# Designing an antibody against a YggL family protein

The target is a YggL family protein from an unclassified Caballeronia: MAKNYNRRQRKKLHLGEFQELVFRARAQLVQALDAEQIDILIDTFLEECVEANGMLVCGGINEDGLAFCVQSERLRGSATDSQREIMRQWLEGRPEFIDIEISALMDGWYGYPDD

The starting antibody Fv, numbered sequentially along each chain, is: VH: QVQLQQSDAELVKPGASVKISCKASGYTFTYLNLHWAKQKPEQGLEWIGYIYSGSGKTKYNEKFKGKATLTADKSSSTAYMQLNSLTSEDSAVYFCKRNDPKHWGQGTTLTVSS VL: DIQMTQSPASLSVSVGETVTITCRASENIRNWLAWYQQKQGKSPQLLVYAASRLADGVPSRFSGSGSGTQYSLKINSLQSEDFGSYYCQHFNLDLLTFGGGTRLEIK

A model of the two together, with the target as the first chain:
Amino acid sequence: MAKNYNRRQRKKLHLGEFQELVFRARAQLVQALDAEQIDILIDTFLEECVEANGMLVCGGINEDGLAFCVQSERLRGSATDSQREIMRQWLEGRPEFIDIEISALMDGWYGYPDD
Amino acid sequence: QVQLQQSDAELVKPGASVKISCKASGYTFTYLNLHWAKQKPEQGLEWIGYIYSGSGKTKYNEKFKGKATLTADKSSSTAYMQLNSLTSEDSAVYFCKRNDPKHWGQGTTLTVSS
Amino acid sequence: DIQMTQSPASLSVSVGETVTITCRASENIRNWLAWYQQKQGKSPQLLVYAASRLADGVPSRFSGSGSGTQYSLKINSLQSEDFGSYYCQHFNLDLLTFGGGTRLEIK
């Protein structure tokens, strides 16, 4: 019999309506960029893709490519499929990236268990 | 499929202004930059600038500051380039293109003639 | 700002010949270069990006090469549909610079 948690318990445990969903974005660079170009590209990505669309990110862009974990900028909010699509289209429209991978939404606190 | 459909050819007099349109379809207009380029007859291509349609942010080639003004209308998925104070040097084909190297509009021919 | 110098400006050749078009950058551009084909009255069509990567659907008789400041587009065994104009383009993130073009004509 599944346990029913009350609202306080769900809030503290990050369950139900208090779940916070995230996703991962990865891509490779088509060619190497120098450090100044990478700084500019990061700033452009943050301004156009991330901040303009209500996201927060953890990760970076380096000589190996782009890798970020993406969450909502709203306190206790979830990332959305709309934001996943924004990220995919932004990366696909840039000439710097290839092999773009956008994960499904996953629980930011518990993750998805291994199958 | 991605399409960039530009407005029809224009014949205008010196000193006038013109507004060339680029209607986007097949992708979300507000997510990507659109670039504009100029090609004079039997000459090469020149980059004019871009607009990020999501925010209206623009960047211009210094040569075209004051000559070109880029705008975007999100509701119609249409980018615009206005060219001011036209002279015969502005007679050219103008292209819009997406940020990626593959997708270009068909071009708009501008003829400036007295 | 980076300058792109393309040569030759024009070239007359016959079907079946091999052609090389060159593009010189004023500084090292780290292979951030594309090649386009443009037919008269049409928009440019991508042939090569990242100096040597063939775009999808482009025939294998086209190839790009080079590094640093010197880049080339090679067309092996020209076909009748290959005549037109060719342009190189440098990408510096959102800043674009085009070469002057090469007009490829039937001899």

All structures and binding effects here are computed predictions, not laboratory measurements.

## Round 1: light-chain Asp94Asn

What happens when Asp94 in CDR-L3 loses its charge? The modelled interaction gets weaker. The aspartate forms a salt bridge with target Arg94, which asparagine cannot do, and the variant has no reliable docked position. The charge pair may help anchor the starting design, which remains the template for the next swap.

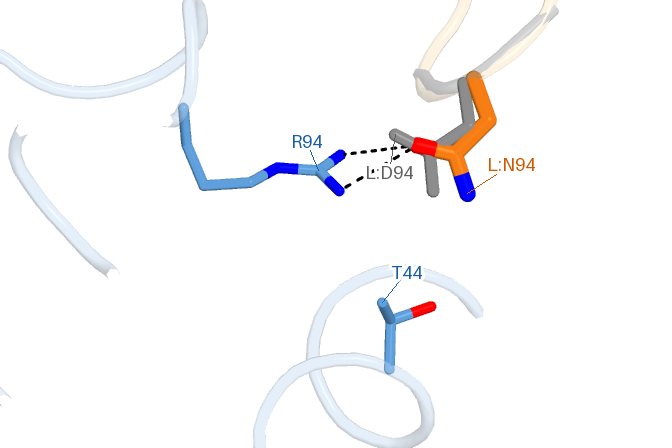
Light-chain Asp94Asn near target Thr44 and Arg94, with the old side chain gray, the new one orange and target residues blue. These views use one predicted model apiece and draw its polar contacts as dashes; only those that persist from model to model count as bonds in the text.

## Round 2: heavy-chain Leu32Ala

What does trimming this CDR-H1 leucine do? The swap is predicted to be beneficial and enters the template. Leucine rests against target Trp90 and Gly93, whereas alanine only grazes Gly93. Backbone hydrogen bonds to target Gln89 and Glu48 disappear, but heavy-chain Tyr31 now reaches target Trp90, heavy-chain Asn99 meets Pro95, and light-chain Leu93 meets Leu33. Less bulk may let the surrounding loops settle better.

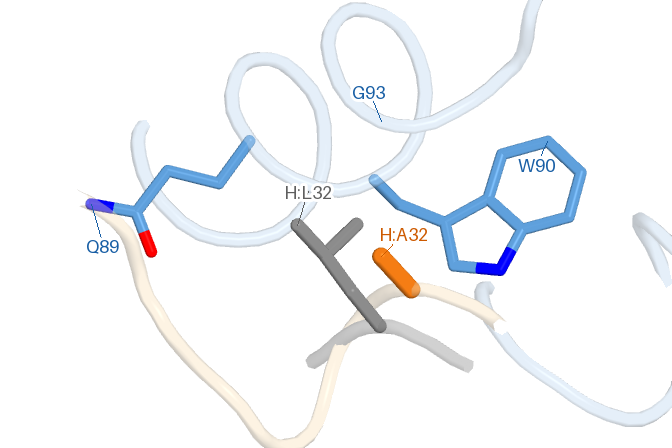
Heavy-chain Leu32Ala beside target Gln89, Trp90 and Gly93.

## Round 3: light-chain Trp32Phe

Can a smaller aromatic serve in CDR-L1? The modelled interaction gets much weaker, so tryptophan stays. It lies against target Val30, Gln31, Leu33 and Glu96 and hydrogen-bonds to the Ala32 backbone. Phenylalanine offers less surface and no side-chain donor, which may explain why this variant cannot be placed with confidence.

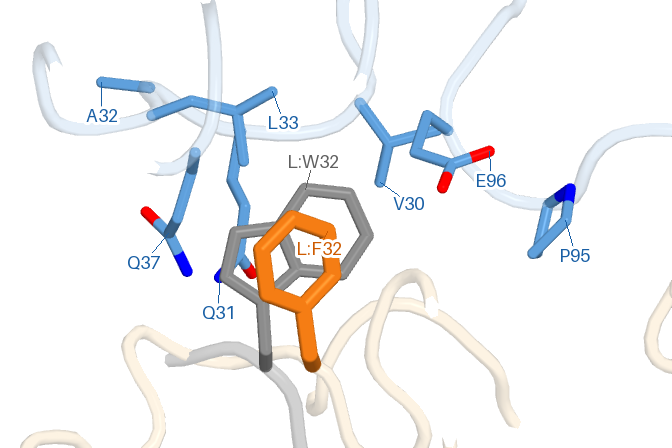
Light-chain Trp32Phe with target Val30 to Leu33, Gln37, Pro95 and Glu96.

## Round 4: light-chain Trp32Met

How about a flexible hydrophobic side chain there? It is predicted to be strongly deleterious and is dropped. No dependable binding position emerges, suggesting that methionine cannot replace the broad, rigid ring lying against the target's Val30 to Leu33 loop.

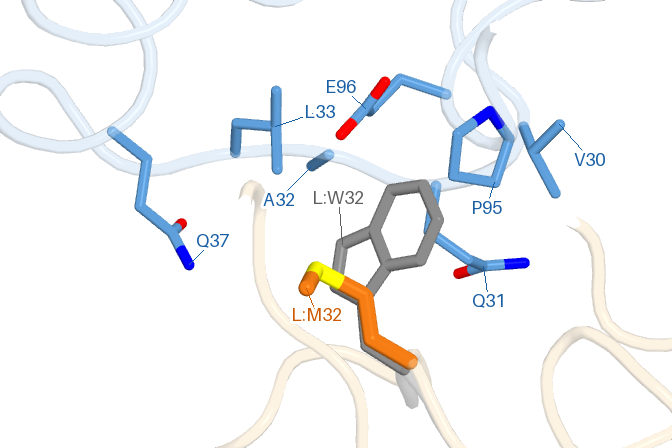
Light-chain Trp32Met, laid onto the earlier pose, with target Val30 to Leu33, Pro95 and Glu96.

## Round 5: heavy-chain Thr28Ile/Tyr52Phe

What if CDR-H1 and CDR-H2 each give up a hydroxyl? The modelled interaction weakens, and the template is unchanged. Ile28 trades threonine's hydrogen bond to target Gln89 for simple packing, while Phe52 leans on target Glu48 as tyrosine does. The lost bond could matter, but the pair does not isolate either swap.

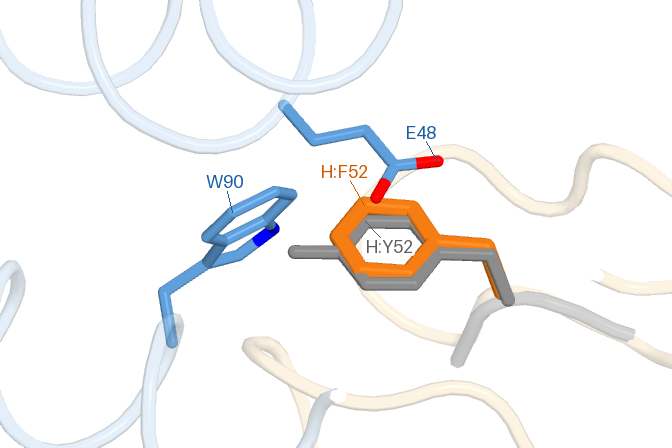
Heavy-chain Tyr52Phe beside target Glu48 and Trp90.

## Round 6: heavy-chain Thr28Asp/Tyr31Asp

How does CDR-H1 fare with two aspartates? The pair is predicted to be strongly deleterious and is discarded. In the template, Thr28 hydrogen-bonds to target Gln89, and Tyr31 covers target Ile86, Gln89 and Trp90. The variant's placement is uncertain. Carboxylates are costly to bury and probably suit this partly hydrophobic helix face poorly.

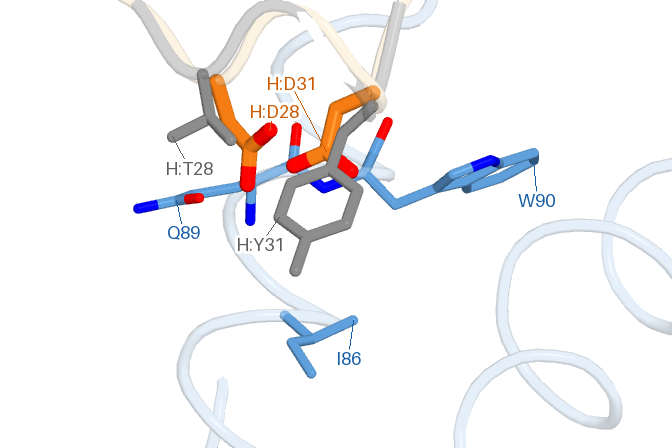
Heavy-chain Thr28Asp/Tyr31Asp, laid onto the earlier pose, near target Ile86, Gln89 and Trp90.

## Round 7: light-chain Trp32Asp

Could a small, charged residue take the tryptophan's place? The modelled interaction becomes far weaker, with no trustworthy pose, and Trp32 is kept. Aspartate lacks the ring's packing surface and would probably bring a negative charge close to target Glu96.

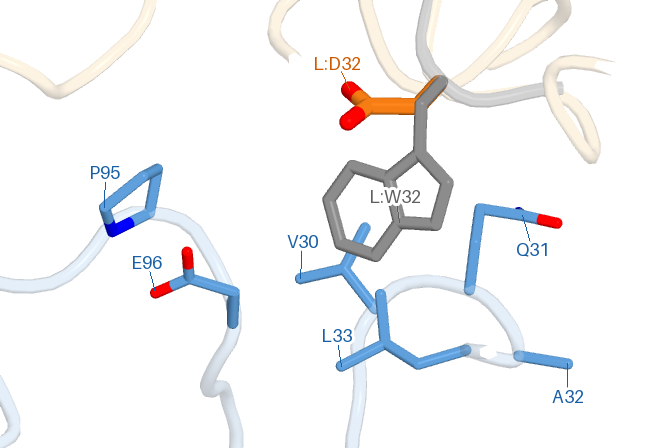
Light-chain Trp32Asp, laid onto the earlier pose, with target Val30 to Leu33, Pro95 and Glu96.

## Round 8: light-chain Leu93Ser

What does a small polar residue do at this CDR-L3 position? It is predicted to be highly deleterious, so leucine stays. Leu93 nestles against target Leu33, Gln37, Ile40 and Glu96, while the serine variant has no settled position. Serine is probably too short and polar to cover that hydrophobic patch.

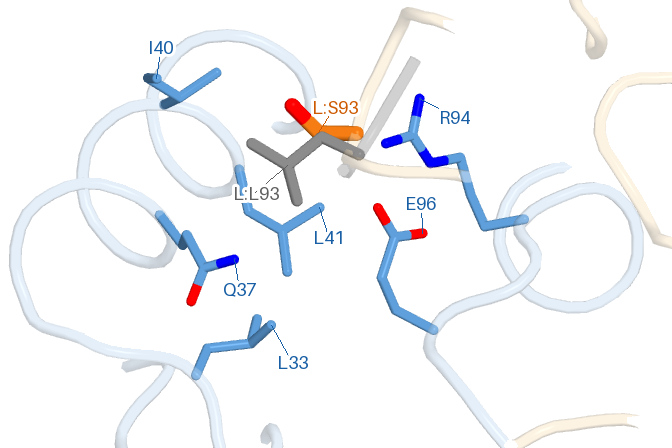
Light-chain Leu93Ser among target Leu33, Gln37, Ile40, Leu41, Arg94 and Glu96.

## Round 9: heavy-chain Tyr31Val/Tyr52Phe

What follows from replacing these tyrosines in CDR-H1 and CDR-H2? The modelled interaction gets stronger, and both swaps join the template. Val31 keeps target Gln89 and Trp90 but gives up Ile86, and Phe52 stays against target Glu48.

Elsewhere, heavy-chain Thr28 and Asp100 make backbone hydrogen bonds to target Gln89 and Gly93, and heavy-chain Pro101 meets target Pro95. Light-chain Leu93 loses target Leu33 and Glu96, while light-chain Asp94 no longer sits near the like-charged Glu96. The antibody may be seated better overall, though neither swap can be credited alone.

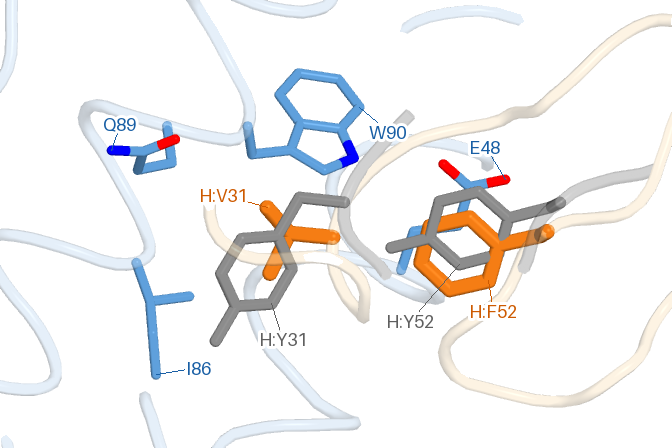
Heavy-chain Tyr31Val/Tyr52Phe with target Glu48, Ile86, Gln89 and Trp90.

## Round 10: light-chain Trp32Phe/Asp94Ser

How does phenylalanine do alongside a serine in CDR-L3? The modelled interaction gets much weaker, and neither swap is kept. Phe32 retains target Gln31 and Leu33 but loses Val30, Glu96 and the Ala32 hydrogen bond. Ser94 removes a like-charge pairing with target Glu48 but only brushes target Arg94, ending the salt bridge. Light-chain Tyr49 and Arg53 also let go of target Val30. A new salt bridge from light-chain Arg30 to target Asp34 apparently cannot compensate.

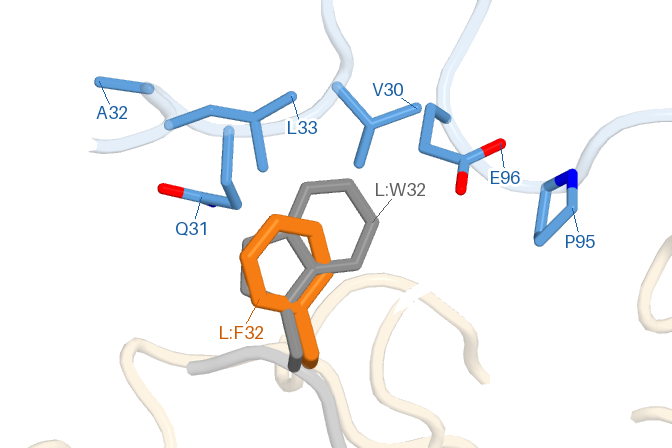
Light-chain Trp32Phe with target Val30 to Leu33, Pro95 and Glu96.

## Round 11: light-chain Arg30Asn/Trp32Phe

And if its partner is a swap within CDR-L1? This pair is predicted to be deleterious, leaving the template as it is. Arg30 and Asn30 both merely skim the target. Phe32 again holds only target Gln31 and Leu33, and light-chain Tyr49, Ala50 and Arg53 lose their contacts with target Val30 and Gln31. Tryptophan may help position these neighbours.

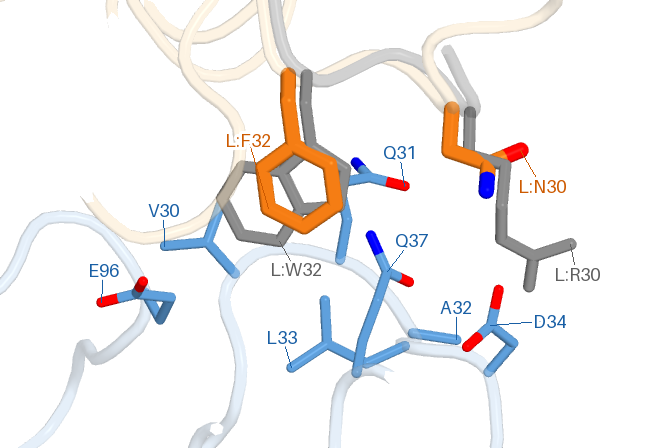
Light-chain Arg30Asn/Trp32Phe with target Val30 to Asp34, Gln37 and Glu96.

## Round 12: heavy-chain Thr28Ile

What does this CDR-H1 swap do alone? It is predicted to be beneficial and is carried forward. Isoleucine preserves the backbone hydrogen bond to target Gln89 and extends the packing from Gln89 to Glu85 and Ile86. Round 5 included the same swap, but with Tyr31 still present in the heavy chain. Perhaps Val31 leaves room along the helix for isoleucine.

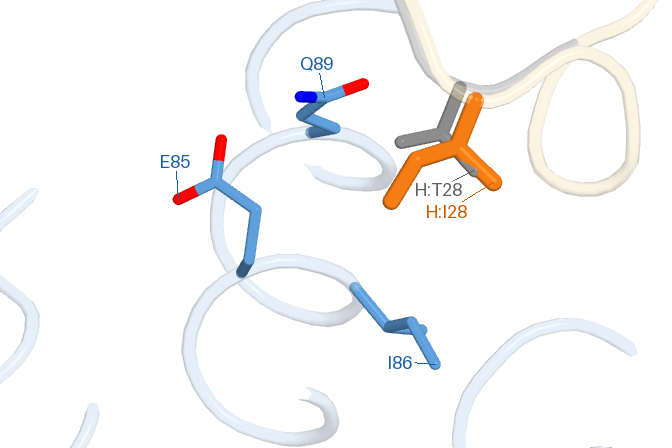
Heavy-chain Thr28Ile beside target Glu85, Ile86 and Gln89.

## Round 13: light-chain Asn92Leu/Asp94Asn

What happens when CDR-L3 becomes less polar and loses a charge? The modelled interaction gets weaker, so both swaps are set aside. Leu92 touches target Leu33 in place of hydrogen-bonding to Gln37, and Asn94 turns the salt bridge with target Arg94 into a hydrogen bond. Light-chain Leu93 gains contacts, but light-chain Trp32 loses its bond to target Ala32 and heavy-chain Asn99 leaves target Pro95. These losses may add up.

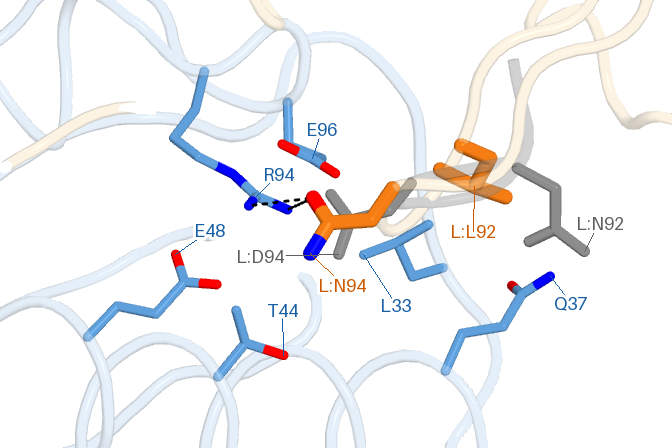
Light-chain Asn92Leu/Asp94Asn with target Leu33, Gln37, Thr44, Glu48, Arg94 and Glu96.

## Round 14: light-chain Asp94Ile

What about a hydrophobic residue at position 94? The swap is predicted to be neutral and is not adopted. Isoleucine makes no consistent target contact, so both the attraction to target Arg94 and the repulsion from Glu48 vanish, perhaps cancelling out. Hydrogen bonds to target Ala32 and Gln37 go too, so their loss alone is unlikely to explain round 13.

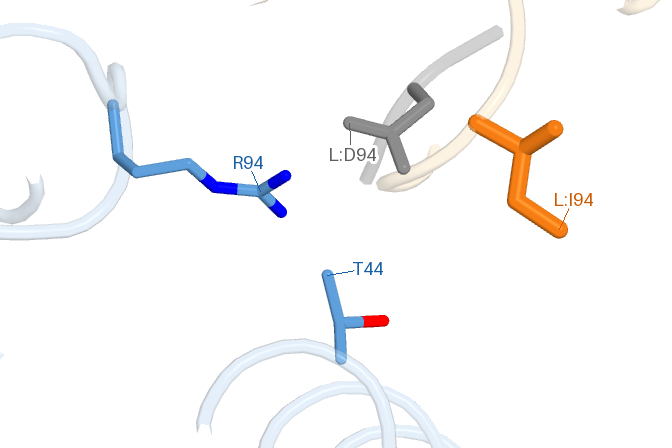
Light-chain Asp94Ile near target Thr44 and Arg94.

## Round 15: light-chain Asp94Asn

How does the opening swap behave on the current template? The modelled interaction is about the same, and aspartate stays. Asparagine hydrogen-bonds to target Arg94 and avoids the charge conflict with Glu48, while light-chain Arg53 loses its bond to target Val30. Compared with round 1, the revised heavy chain may make the salt bridge dispensable. The result also points toward Asn92Leu, alone or in combination, as the cost in round 13.

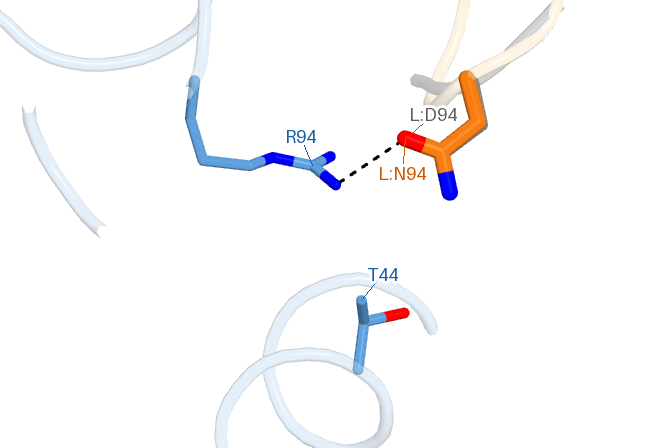
Light-chain Asp94Asn near target Thr44 and Arg94.

## What the target wants

The best design comes from round 12 and carries heavy-chain Thr28Ile/Tyr31Val/Leu32Ala/Tyr52Phe. Its modelled interaction is much stronger than the starting one, and its interface is confidently predicted.

Its sequence is: VH: QVQLQQSDAELVKPGASVKISCKASGYIFTVANLHWAKQKPEQGLEWIGYIFSGSGKTKYNEKFKGKATLTADKSSSTAYMQLNSLTSEDSAVYFCKRNDPKHWGQGTTLTVSS VL: DIQMTQSPASLSVSVGETVTITCRASENIRNWLAWYQQKQGKSPQLLVYAASRLADGVPSRFSGSGSGTQYSLKINSLQSEDFGSYYCQHFNLDLLTFGGGTRLEIK

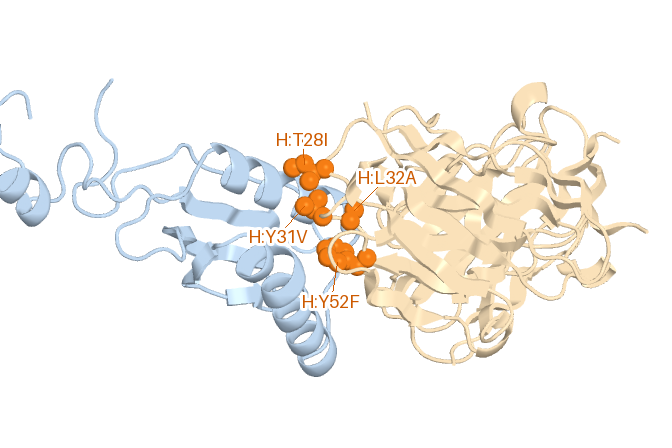
The final complex, with the target pale blue, the binder pale orange and the changed side chains as orange spheres.

On the light chain, the predictions favor tryptophan at 32 against the target's Val30 to Leu33 loop, leucine at 93 against target Gln37 and Ile40, and probably asparagine at 92. Position 94 tolerates aspartate, asparagine or isoleucine once the heavy chain is revised.

On the heavy chain, they favor compact hydrophobic residues along the target helix from Glu85 to Gly93: alanine at 32, valine at 31 and, in that setting, isoleucine at 28. Phenylalanine at 52 suffices against target Glu48, while CDR-H3 holds target Gly93 and Pro95 through backbone bonding and packing.

They argue against replacing light-chain Trp32 with anything smaller, putting serine at light-chain 93, or placing aspartates together at heavy-chain 28 and 31.